# Mutating a minibinder against a Nitrososphaera 4VR protein

Target, a 4-vinyl reductase 4VR domain-containing protein from Nitrososphaera: MPDGSADPLSVGSAENPFYHFSQKTKVIEDSAFNCRAILVNERFWNKIRSSILDLLKDAGPLVIYELGLECGFDMGFQGKTRAKTKGNAIDLFTYYVMMSGWGRFEVSELKLKDATPPRKATVKVYDSFFAKAAKSQTGNPSCFFLSGLLAGLAEGAFSTGYNCLETKCIAAGDDHCEFVLTRRPGD

Starting binder, 67 residues: MTDEEKIEIVRKGIVALIFSRGILIFLLGEFKDSNPELAESLRAGIAAASEMIDALRKLRRELHDRQ

A model of the two together, with the target as the first chain:
Amino acid sequence: MPDGSADPLSVGSAENPFYHFSQKTKVIEDSAFNCRAILVNERFWNKIRSSILDLLKDAGPLVIYELGLECGFDMGFQGKTRAKTKGNAIDLFTYYVMMSGWGRFEVSELKLKDATPPRKATVKVYDSFFAKAAKSQTGNPSCFFLSGLLAGLAEGAFSTGYNCLETKCIAAGDDHCEFVLTRRPGD
Amino acid sequence: MTDEEKIEIVRKGIVALIFSRGILIFLLGEFKDSNPELAESLRAGIAAASEMIDALRKLRRELHDRQ
């Protein structure tokens, strides 16, 4: 630190406009969602994920997906409120997660000026934290939490239910993760 | 009861059902071959929990849209 190098634990820099670290309190504030944040790494996340999978076996992927959906719904609703339009909520989310180190996201067909929820959308994620963190698990698509989170995000933003299927995954040998959101019938 | 209180009750219900259904699915995987009568009861419980989660999520959207 005295030599002018960046503190490896510092947050709230120009590279991340949402996280603000106080040297006095040792607290990170998240200005995007008006809450406190903490930094966790892949070992922390993998331990939570693997504990659920180990305990619940065949039900583990679905439980992780559904918990992701609950988190995504909250983010989508909060983002809609802050962004004032449904399309801006997706842009805010995309920028927020990329600046937070989740990977590089490319989102199609979730932006509509007409407020009509899209029937289908595709999300590509390069260098995904979730897929890289899960690499020791299987050769199958394994990003259960992120799949659920994207479905919940769309539901929170558009007020209609979505299913999300991971169709390509880094853990399965693909060069990126790909998720297909489909609007649920009867919503 | 306020809409905010209803939303919190609905959220708790959804989370409780997610885990309860997960436990039923886990039990089904363990016993489907060795206890077919239990397996049938578990399938019925899983279907019911799924319908309740869907209904509660629809109610949550309705409550949020009133705000």
């Amino acid at each position: 630190m005295p030599d002018g190098s960046a503190d490896p634990l510092s947050v709230g820099s120009a590279e991340n406009p949402f996280y603000h670290f106080s040297q006095k309190t040792k607290v990170i504030e998240d200005s995007a969602f008006n809450c406190r944040a903490i930094l966790v790494n892949e070992r922390f996340w993998n331990k939570i994920r693997s504990s659920i999978l180990d305990l619940l076996k065949d039900a583990g992927p679905l439980v992780i997906y559904e918990l992701g959906l609950e988190c995504g719904f909250d983010m989508g609703f909060q983002g809609k409120t802050r962004a004032k339009t449904k399309g801006n909520a997706i842009d805010l989310f995309t920028y927020y997660v990329m600046m937070s180190g989740w990977g590089r996201f490319e989102v199609s067909e979730l932006k509509l000026k007409d407020a009509t929820p899209p029937r289908k959308a595709t999300v590509k994620v390069y260098d995904s934290f979730f897929a890289k963190a899960a690499k020791s698990q299987t050769g199958n698509p394994s990003c259960f939490f992120l799949s659920g989170l994207l479905a919940g995000l769309a539901e929170g933003a558009f007020s209609t239910g979505y299913n999300c299927l991971e169709t390509k995954c880094i853990a399965a040998g693909d060069d990126h993760c790909e998720f297909v959101l489909t609007r649920r019938p009867g919503d | 009861m306020t809409d905010e209180e209803k939303i919190e009750i609905v959220r708790k219900g959804i989370v409780a059902l997610i885990f309860s259904r997960g436990i039923l699915i886990f039990l089904l995987g363990e016993f489907k071959d060795s206890n077919p009568e239990l397996a049938e009861s578990l399938r019925a419980g899983i279907a019911a929990a799924s319908e309740m989660i869907d209904a509660l999520r629809k109610l949550r959207r309705e409550l949020h849209d009133r705000q």

The site on the target is largely helical. It includes a hydrophobic stretch around Leu56, Ala59, Val63 and Leu67, the acidic Glu66 and Glu70, and the aromatic Phe73 and Phe77. Glu155 and the loop residues Ser159, Thr160, Arg184 and Asp187 extend this surface, which the binder meets with its helices 1 and 2.

All structures and outcomes here are computed, with each verdict resting on a score for the predicted interface and none on an experiment. Each trial mutates the working design, meaning the best design so far.

## Trial 1

Q: Arg57, on binder helix 2, forms salt bridges with the target's Glu66 and Glu70 and lies against Leu69. What does R57I do?

A: The variant is far inferior by the score and is discarded. It has no reliably predicted position on the target. Isoleucine cannot pair with glutamate, so the lost positive charge is a likely cause.

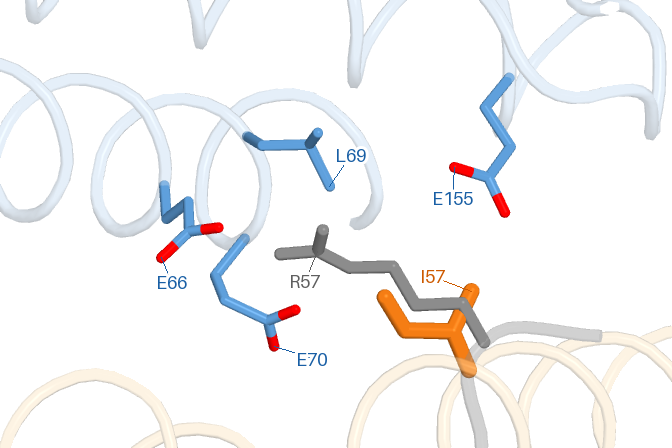
R57I, with the old side chain in gray, the new one in orange, and target residues Glu66, Leu69, Glu70 and Glu155 in blue. Here and below, any dashes link polar atoms that lie close in one sampled model; the text follows the consensus of the predictions, so the two can differ.

## Trial 2

Q: Ser50, on binder helix 2, makes no consistent contact with the target. How does S50A fare?

A: It is superior by the score and enters the working design. Ala50 has no regular partner either, so contacts do not explain the gain. Alanine favors helices more than serine does and may steady helix 2.

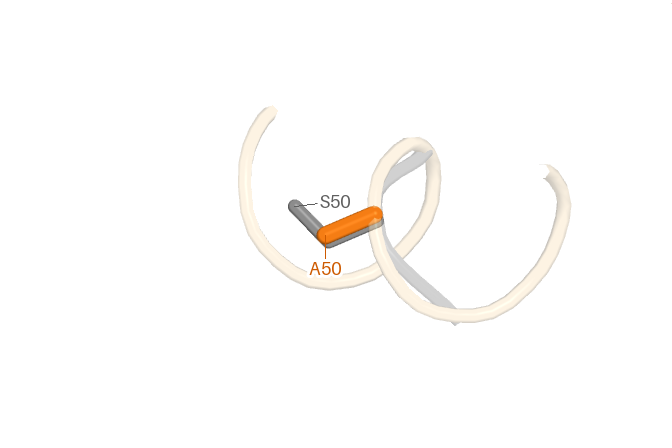
S50A, with no target residue near enough to be drawn.

## Trial 3

Q: The binder's Arg60, on helix 2, pairs with the target's Glu70 and rests on Phe73. What follows from R60E?

A: By the score, the result is far inferior, and Arg60 stays. The prediction yields no trustworthy complex, probably because an attraction to Glu70 has become a repulsion.

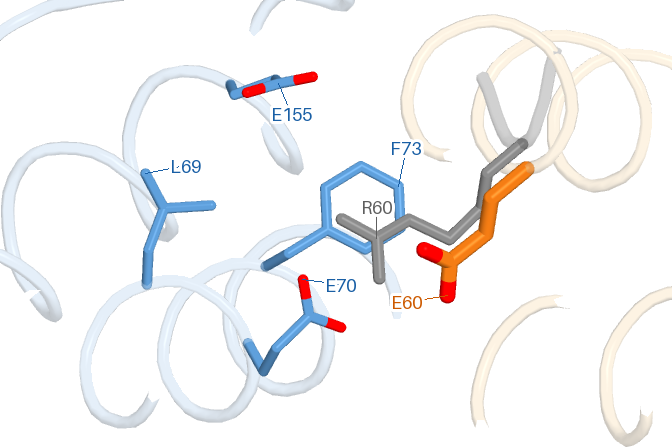
R60E beside target residues Leu69, Glu70, Phe73 and Glu155.

## Trial 4

Q: On binder helix 1, Phe19 sits against the target's Val63 and Leu67, while Gly22 grazes Ala59 and Val63. What happens with F19Y and G22H together?

A: The pair is far inferior by the score, and neither is kept. The binder can no longer be placed with confidence. Tyrosine may push a hydroxyl into a hydrophobic patch, or histidine may crowd the space that glycine leaves open, but their effects cannot be separated.

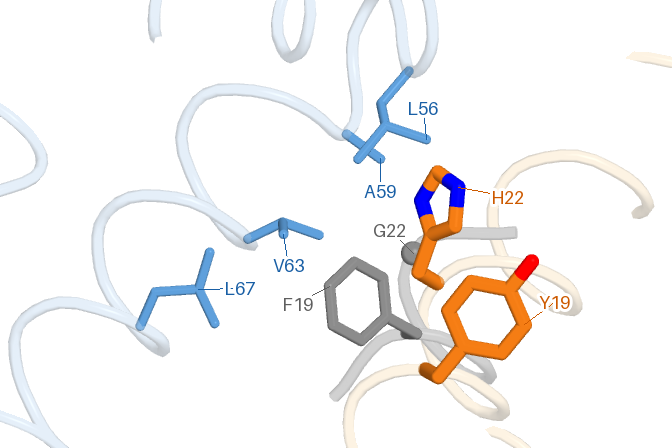
F19Y and G22H with target residues Leu56, Ala59, Val63 and Leu67.

## Trial 5

Q: R60H puts histidine in place of the binder arginine that touches the target's Glu70 and Phe73. How does it compare?

A: It is inferior by the score, so the working design stands. His60 still meets Phe73 but lacks the salt bridge to Glu70. The binder's Arg57 and Arg61 gain hydrogen bonds to the target backbone at Glu66 and Ser159, respectively. Histidine probably costs less than glutamate because it preserves packing without adding a negative charge.

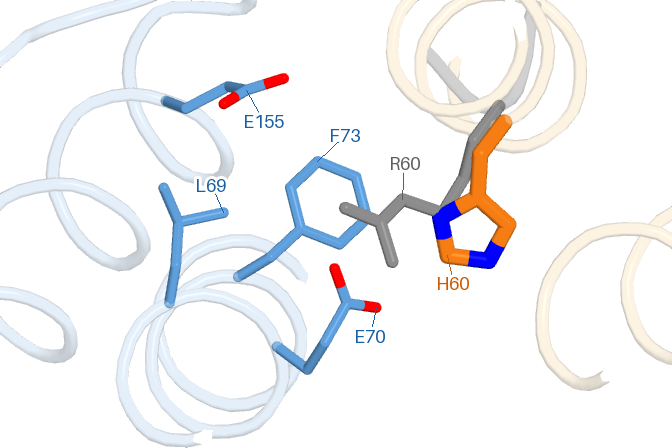
R60H near target residues Leu69, Glu70, Phe73 and Glu155.

## Trial 6

Q: Arg21, on binder helix 1, lies along the target's Leu62 and pairs with Glu66. Its neighbor Gly22 brushes the target's Ala59 and Val63. What do R21H and G22S do?

A: They give a design far inferior by the score, which is dropped. His21 only skims Leu62, with no salt bridge, and Ser22 lightly touches Leu56, Ala59 and Val63. The binder's Ile18 and Phe19 both lose their packing against the target's Val63. Lost charge, added bulk at position 22, or both may unseat helix 1.

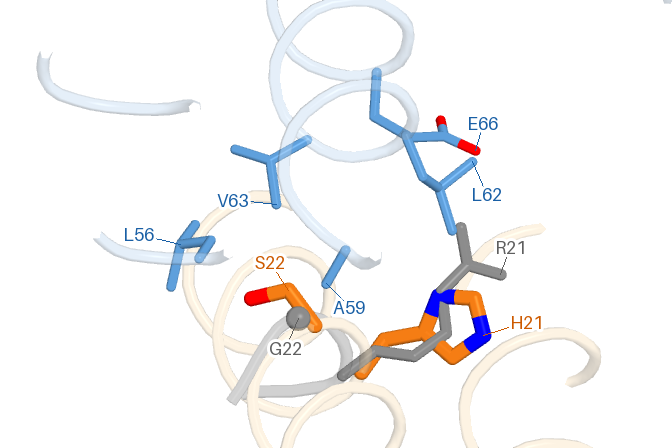
R21H and G22S with target residues Leu56, Ala59, Leu62, Val63 and Glu66.

## Trial 7

Q: Phe26, on binder helix 1, contacts the target's Leu56 and Lys57. What is the effect of F26L?

A: Leucine is superior by the score and is carried forward. It keeps the same partners, and the binder's Glu30 gains a salt bridge to Lys57. The smaller hydrophobic side chain may let this edge of the interface settle more comfortably.

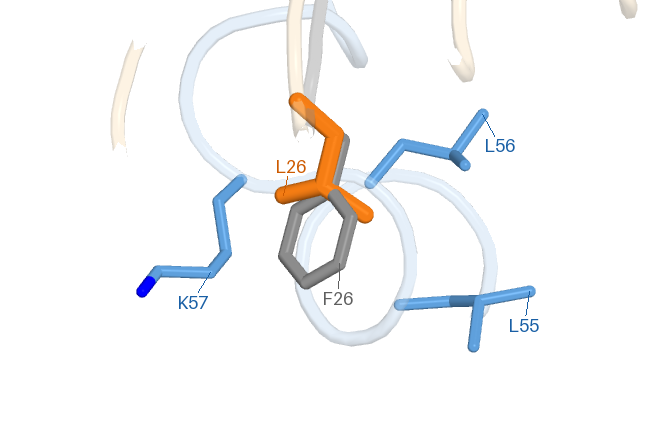
F26L beside target residues Leu55, Leu56 and Lys57.

## Trial 8

Q: The binder's Ile25, on helix 1, rests on the target's Ala59, while Arg60 engages Glu70 and Phe73. How do I25L and R60F fare together?

A: This combination is far inferior by the score and is set aside. No dependable binding arrangement emerges. Phenylalanine cannot replace the salt bridge to Glu70, which is a plausible cause, although the altered branching at position 25 could contribute.

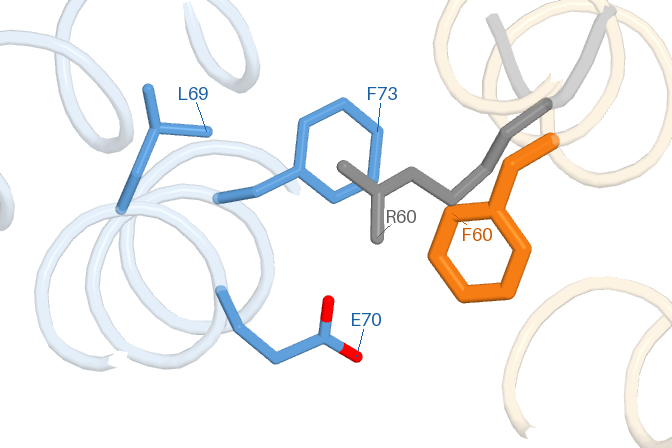
R60F with target residues Leu69, Glu70 and Phe73.

## Trial 9

Q: Arg11, on binder helix 1, has no lasting target contact, while His64, on helix 2, lies against the target's Phe73 and Phe77. What comes of R11E with H64Y?

A: The variant is superior by the score, and both mutations join the working design. Tyr64 meets the same phenylalanines, and Glu11 has no regular partner. A larger ring may cover the aromatic patch better, but neither mutation is tested alone.

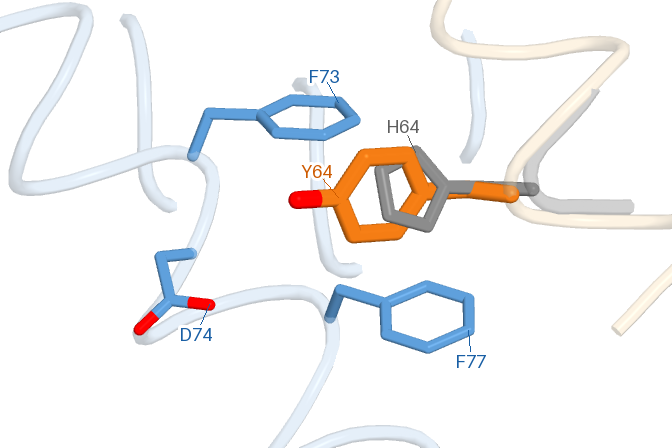
H64Y near target residues Phe73, Asp74 and Phe77.

## Trial 10

Q: On binder helix 1, Ile18 contacts the target's Val63, Glu66 and Glu70, and Arg21 engages Leu62 and Glu66. What do I18A and R21V do?

A: Together they are far inferior by the score and are not retained. Ala18 reaches only Glu66, and Val21 hardly meets Leu62. The salt bridge from binder Glu30 to target Lys57 disappears, and binder Arg57 comes close to the target's similarly charged Arg184. Shortening both side chains probably sacrifices hydrophobic packing as well as charge pairing with Glu66.

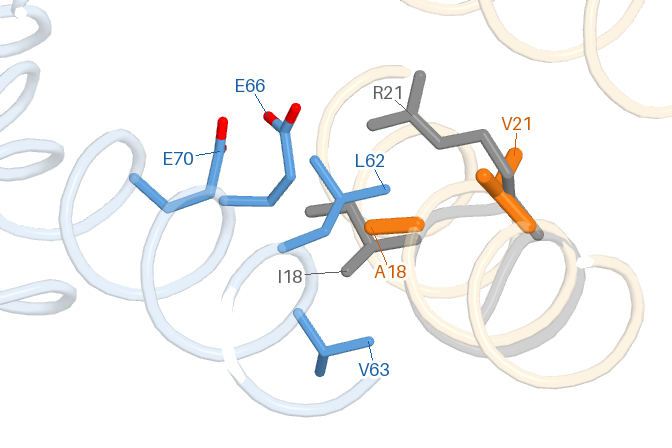
I18A and R21V with target residues Leu62, Val63, Glu66 and Glu70.

## Trial 11

Q: Between them, the binder's Arg57 and Arg60 pair with the target's Glu66 and Glu70 and cover Leu69 and Phe73. What happens with R57V and R60I?

A: By the score, this design is far inferior, so both arginines remain. Its placement on the target is uncertain. Short hydrophobic side chains presumably leave the glutamates without charge partners on this part of helix 2.

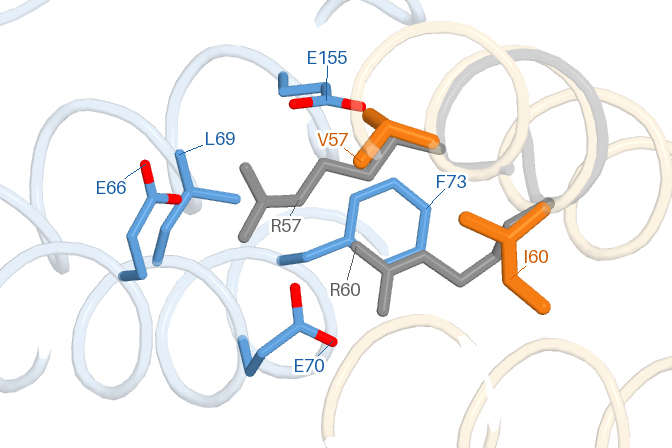
R57V and R60I, laid onto the earlier design's pose, with target residues Glu66, Leu69, Glu70, Phe73 and Glu155.

## Trial 12

Q: Arg61, on binder helix 2, nestles against the target's Phe73, Glu155, Ser159 and Thr160, forming salt bridges with Glu155 and Asp187. How does R61H fare?

A: Histidine is far inferior by the score and is not adopted. His61 hydrogen-bonds to Glu155 and touches Ser159 but makes no salt bridge. Elsewhere, the binder's Asp54 and Lys58 lose their respective bridges to Arg184 and Asp187, and its Ile18 leaves Glu70. Arginine's reach and charge seem to hold helix 2 against the target's loops.

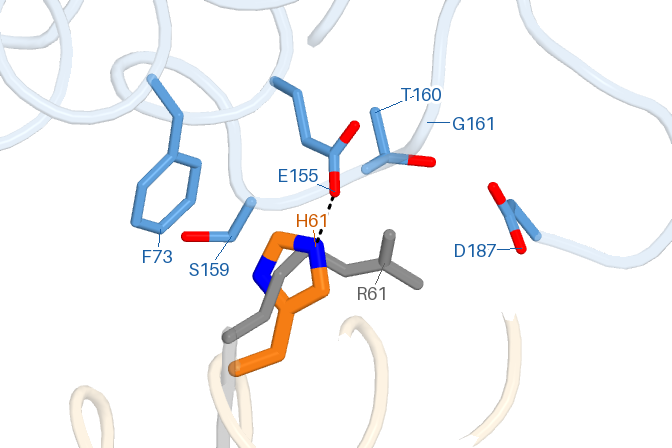
R61H among target residues Phe73, Glu155, Ser159, Thr160, Gly161 and Asp187.

## Trial 13

Q: The binder's Arg61 pairs with the target's Glu155 and Asp187. One turn along helix 2, Asp65 pairs with the target's Lys80 and hydrogen-bonds to Ser159. What follows from R61A with D65W?

A: The outcome is far inferior by the score, leaving the working design as it is. Ala61 merely brushes Phe73. Trp65 spreads over Phe73, Phe77, Lys80, Gly156 and Ser159 and keeps the hydrogen bond. This broad packing apparently cannot make up for the lost salt bridges, and tryptophan may carry a cost of its own.

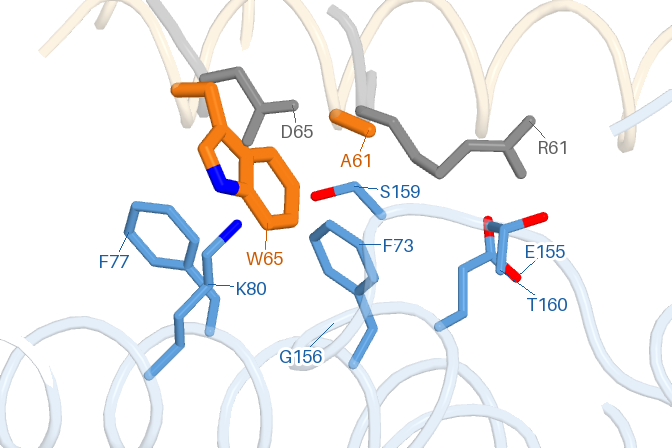
R61A and D65W with target residues including Phe73, Phe77, Lys80, Glu155 and Ser159.

## Trial 14

Q: Leu24, on binder helix 1, has no consistent target contact, while Asp65 engages the target's Lys80 and Ser159. What do L24D and D65P do?

A: The pair proves superior by the score, and both are kept. Asp24 has no regular partner, and Pro65 trades the polar contacts for packing against Phe77. The binder's Tyr64 gains a hydrogen bond to the target's Asp74, although binder Ile18 loses contact with Glu70 and binder Glu11 now lies near that like charge. Proline often disrupts helices but may be tolerated so close to the chain's end. Either mutation could account for the gain.

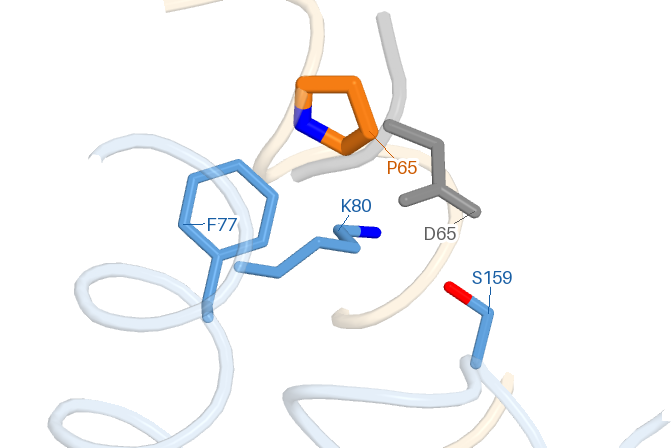
D65P beside target residues Phe77, Lys80 and Ser159.

## Trial 15

Q: The binder's Ile18 now rests on the target's Val63 and Glu66. What is the effect of I18Y?

A: Tyrosine is far inferior by the score, and Ile18 stays. Tyr18 lies against Glu66 and Glu70 and hydrogen-bonds to the latter, but leaves Val63. The binder's Ile14 loses Glu70, its Arg21 loses Leu62, its Leu26 moves from Lys57 to Leu56, and its Arg57 gains a salt bridge to Glu155. These scattered changes suggest that the bulky ring displaces helix 1.

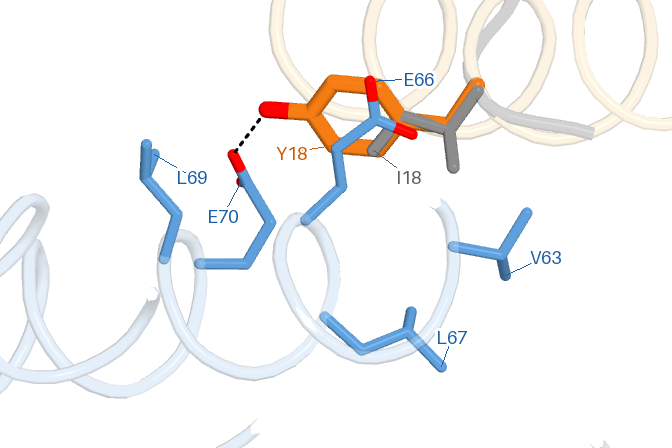
I18Y with target residues Val63, Glu66, Leu67, Leu69 and Glu70.

## Trial 16

Q: The binder's Arg57 still bridges the target's Glu66 and Glu70 and touches Leu69. How does R57N compare?

A: It is far inferior by the score and is discarded. Asn57 makes only glancing contact with Glu70 and Glu155. The binder's Tyr64 loses its hydrogen bond to Asp74, and its Glu11 moves away from Glu70. Taken with the isoleucine and valine variants, this suggests that position 57 needs length and positive charge, and that polarity alone is insufficient.

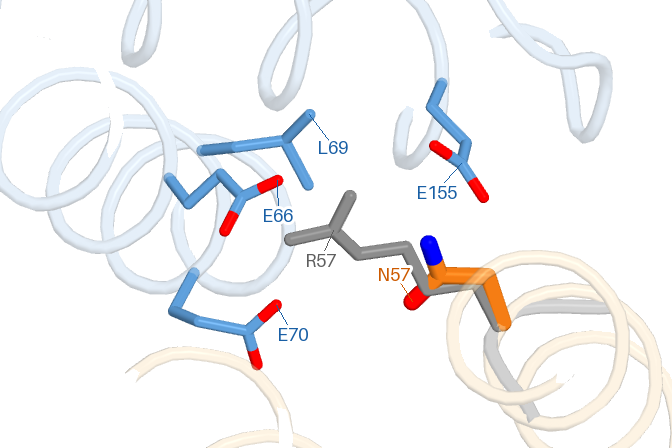
R57N near target residues Glu66, Leu69, Glu70 and Glu155.

## The final design and what the target wants

The best design comes from trial 14 and carries R11E, L24D, F26L, S50A, H64Y and D65P. It is far superior to the start by the score, and its interface is predicted with confidence.

Final binder: MTDEEKIEIVEKGIVALIFSRGIDILLLGEFKDSNPELAESLRAGIAAAAEMIDALRKLRRELYPRQ

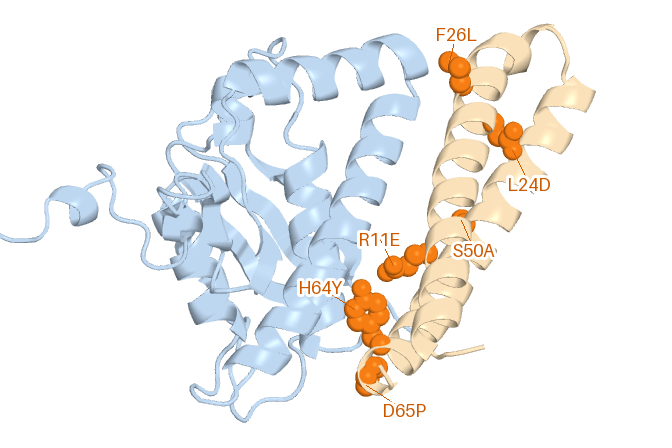
The whole final complex, with the target in pale blue, the binder in pale orange and the side chains that differ from the start as orange spheres.

The predictions favor long, positive side chains on binder helix 2: Arg57 for the target's Glu66 and Glu70, Arg60 for Glu70 and Phe73, and Arg61 for Glu155, Asp187 and the nearby loop. Single mutations support each of these. The binder's Arg21 also pairs with Glu66, though it is only replaced alongside other mutations.

On helix 1, the modelled interface favors hydrophobic residues of fitting size: Ile18 and Phe19 around the target's Val63, Ile25 on Ala59, and leucine over phenylalanine at position 26. Paired mutations suggest, less firmly, keeping binder Gly22 and placing Tyr64 and Pro65 on the target's aromatic patch. Away from the contacts, alanine is preferred to serine at binder position 50.

The predictions argue against neutralizing or reversing the interface arginines, putting a large ring at position 18, and assuming that new contacts will repay the loss of an arginine's salt bridges.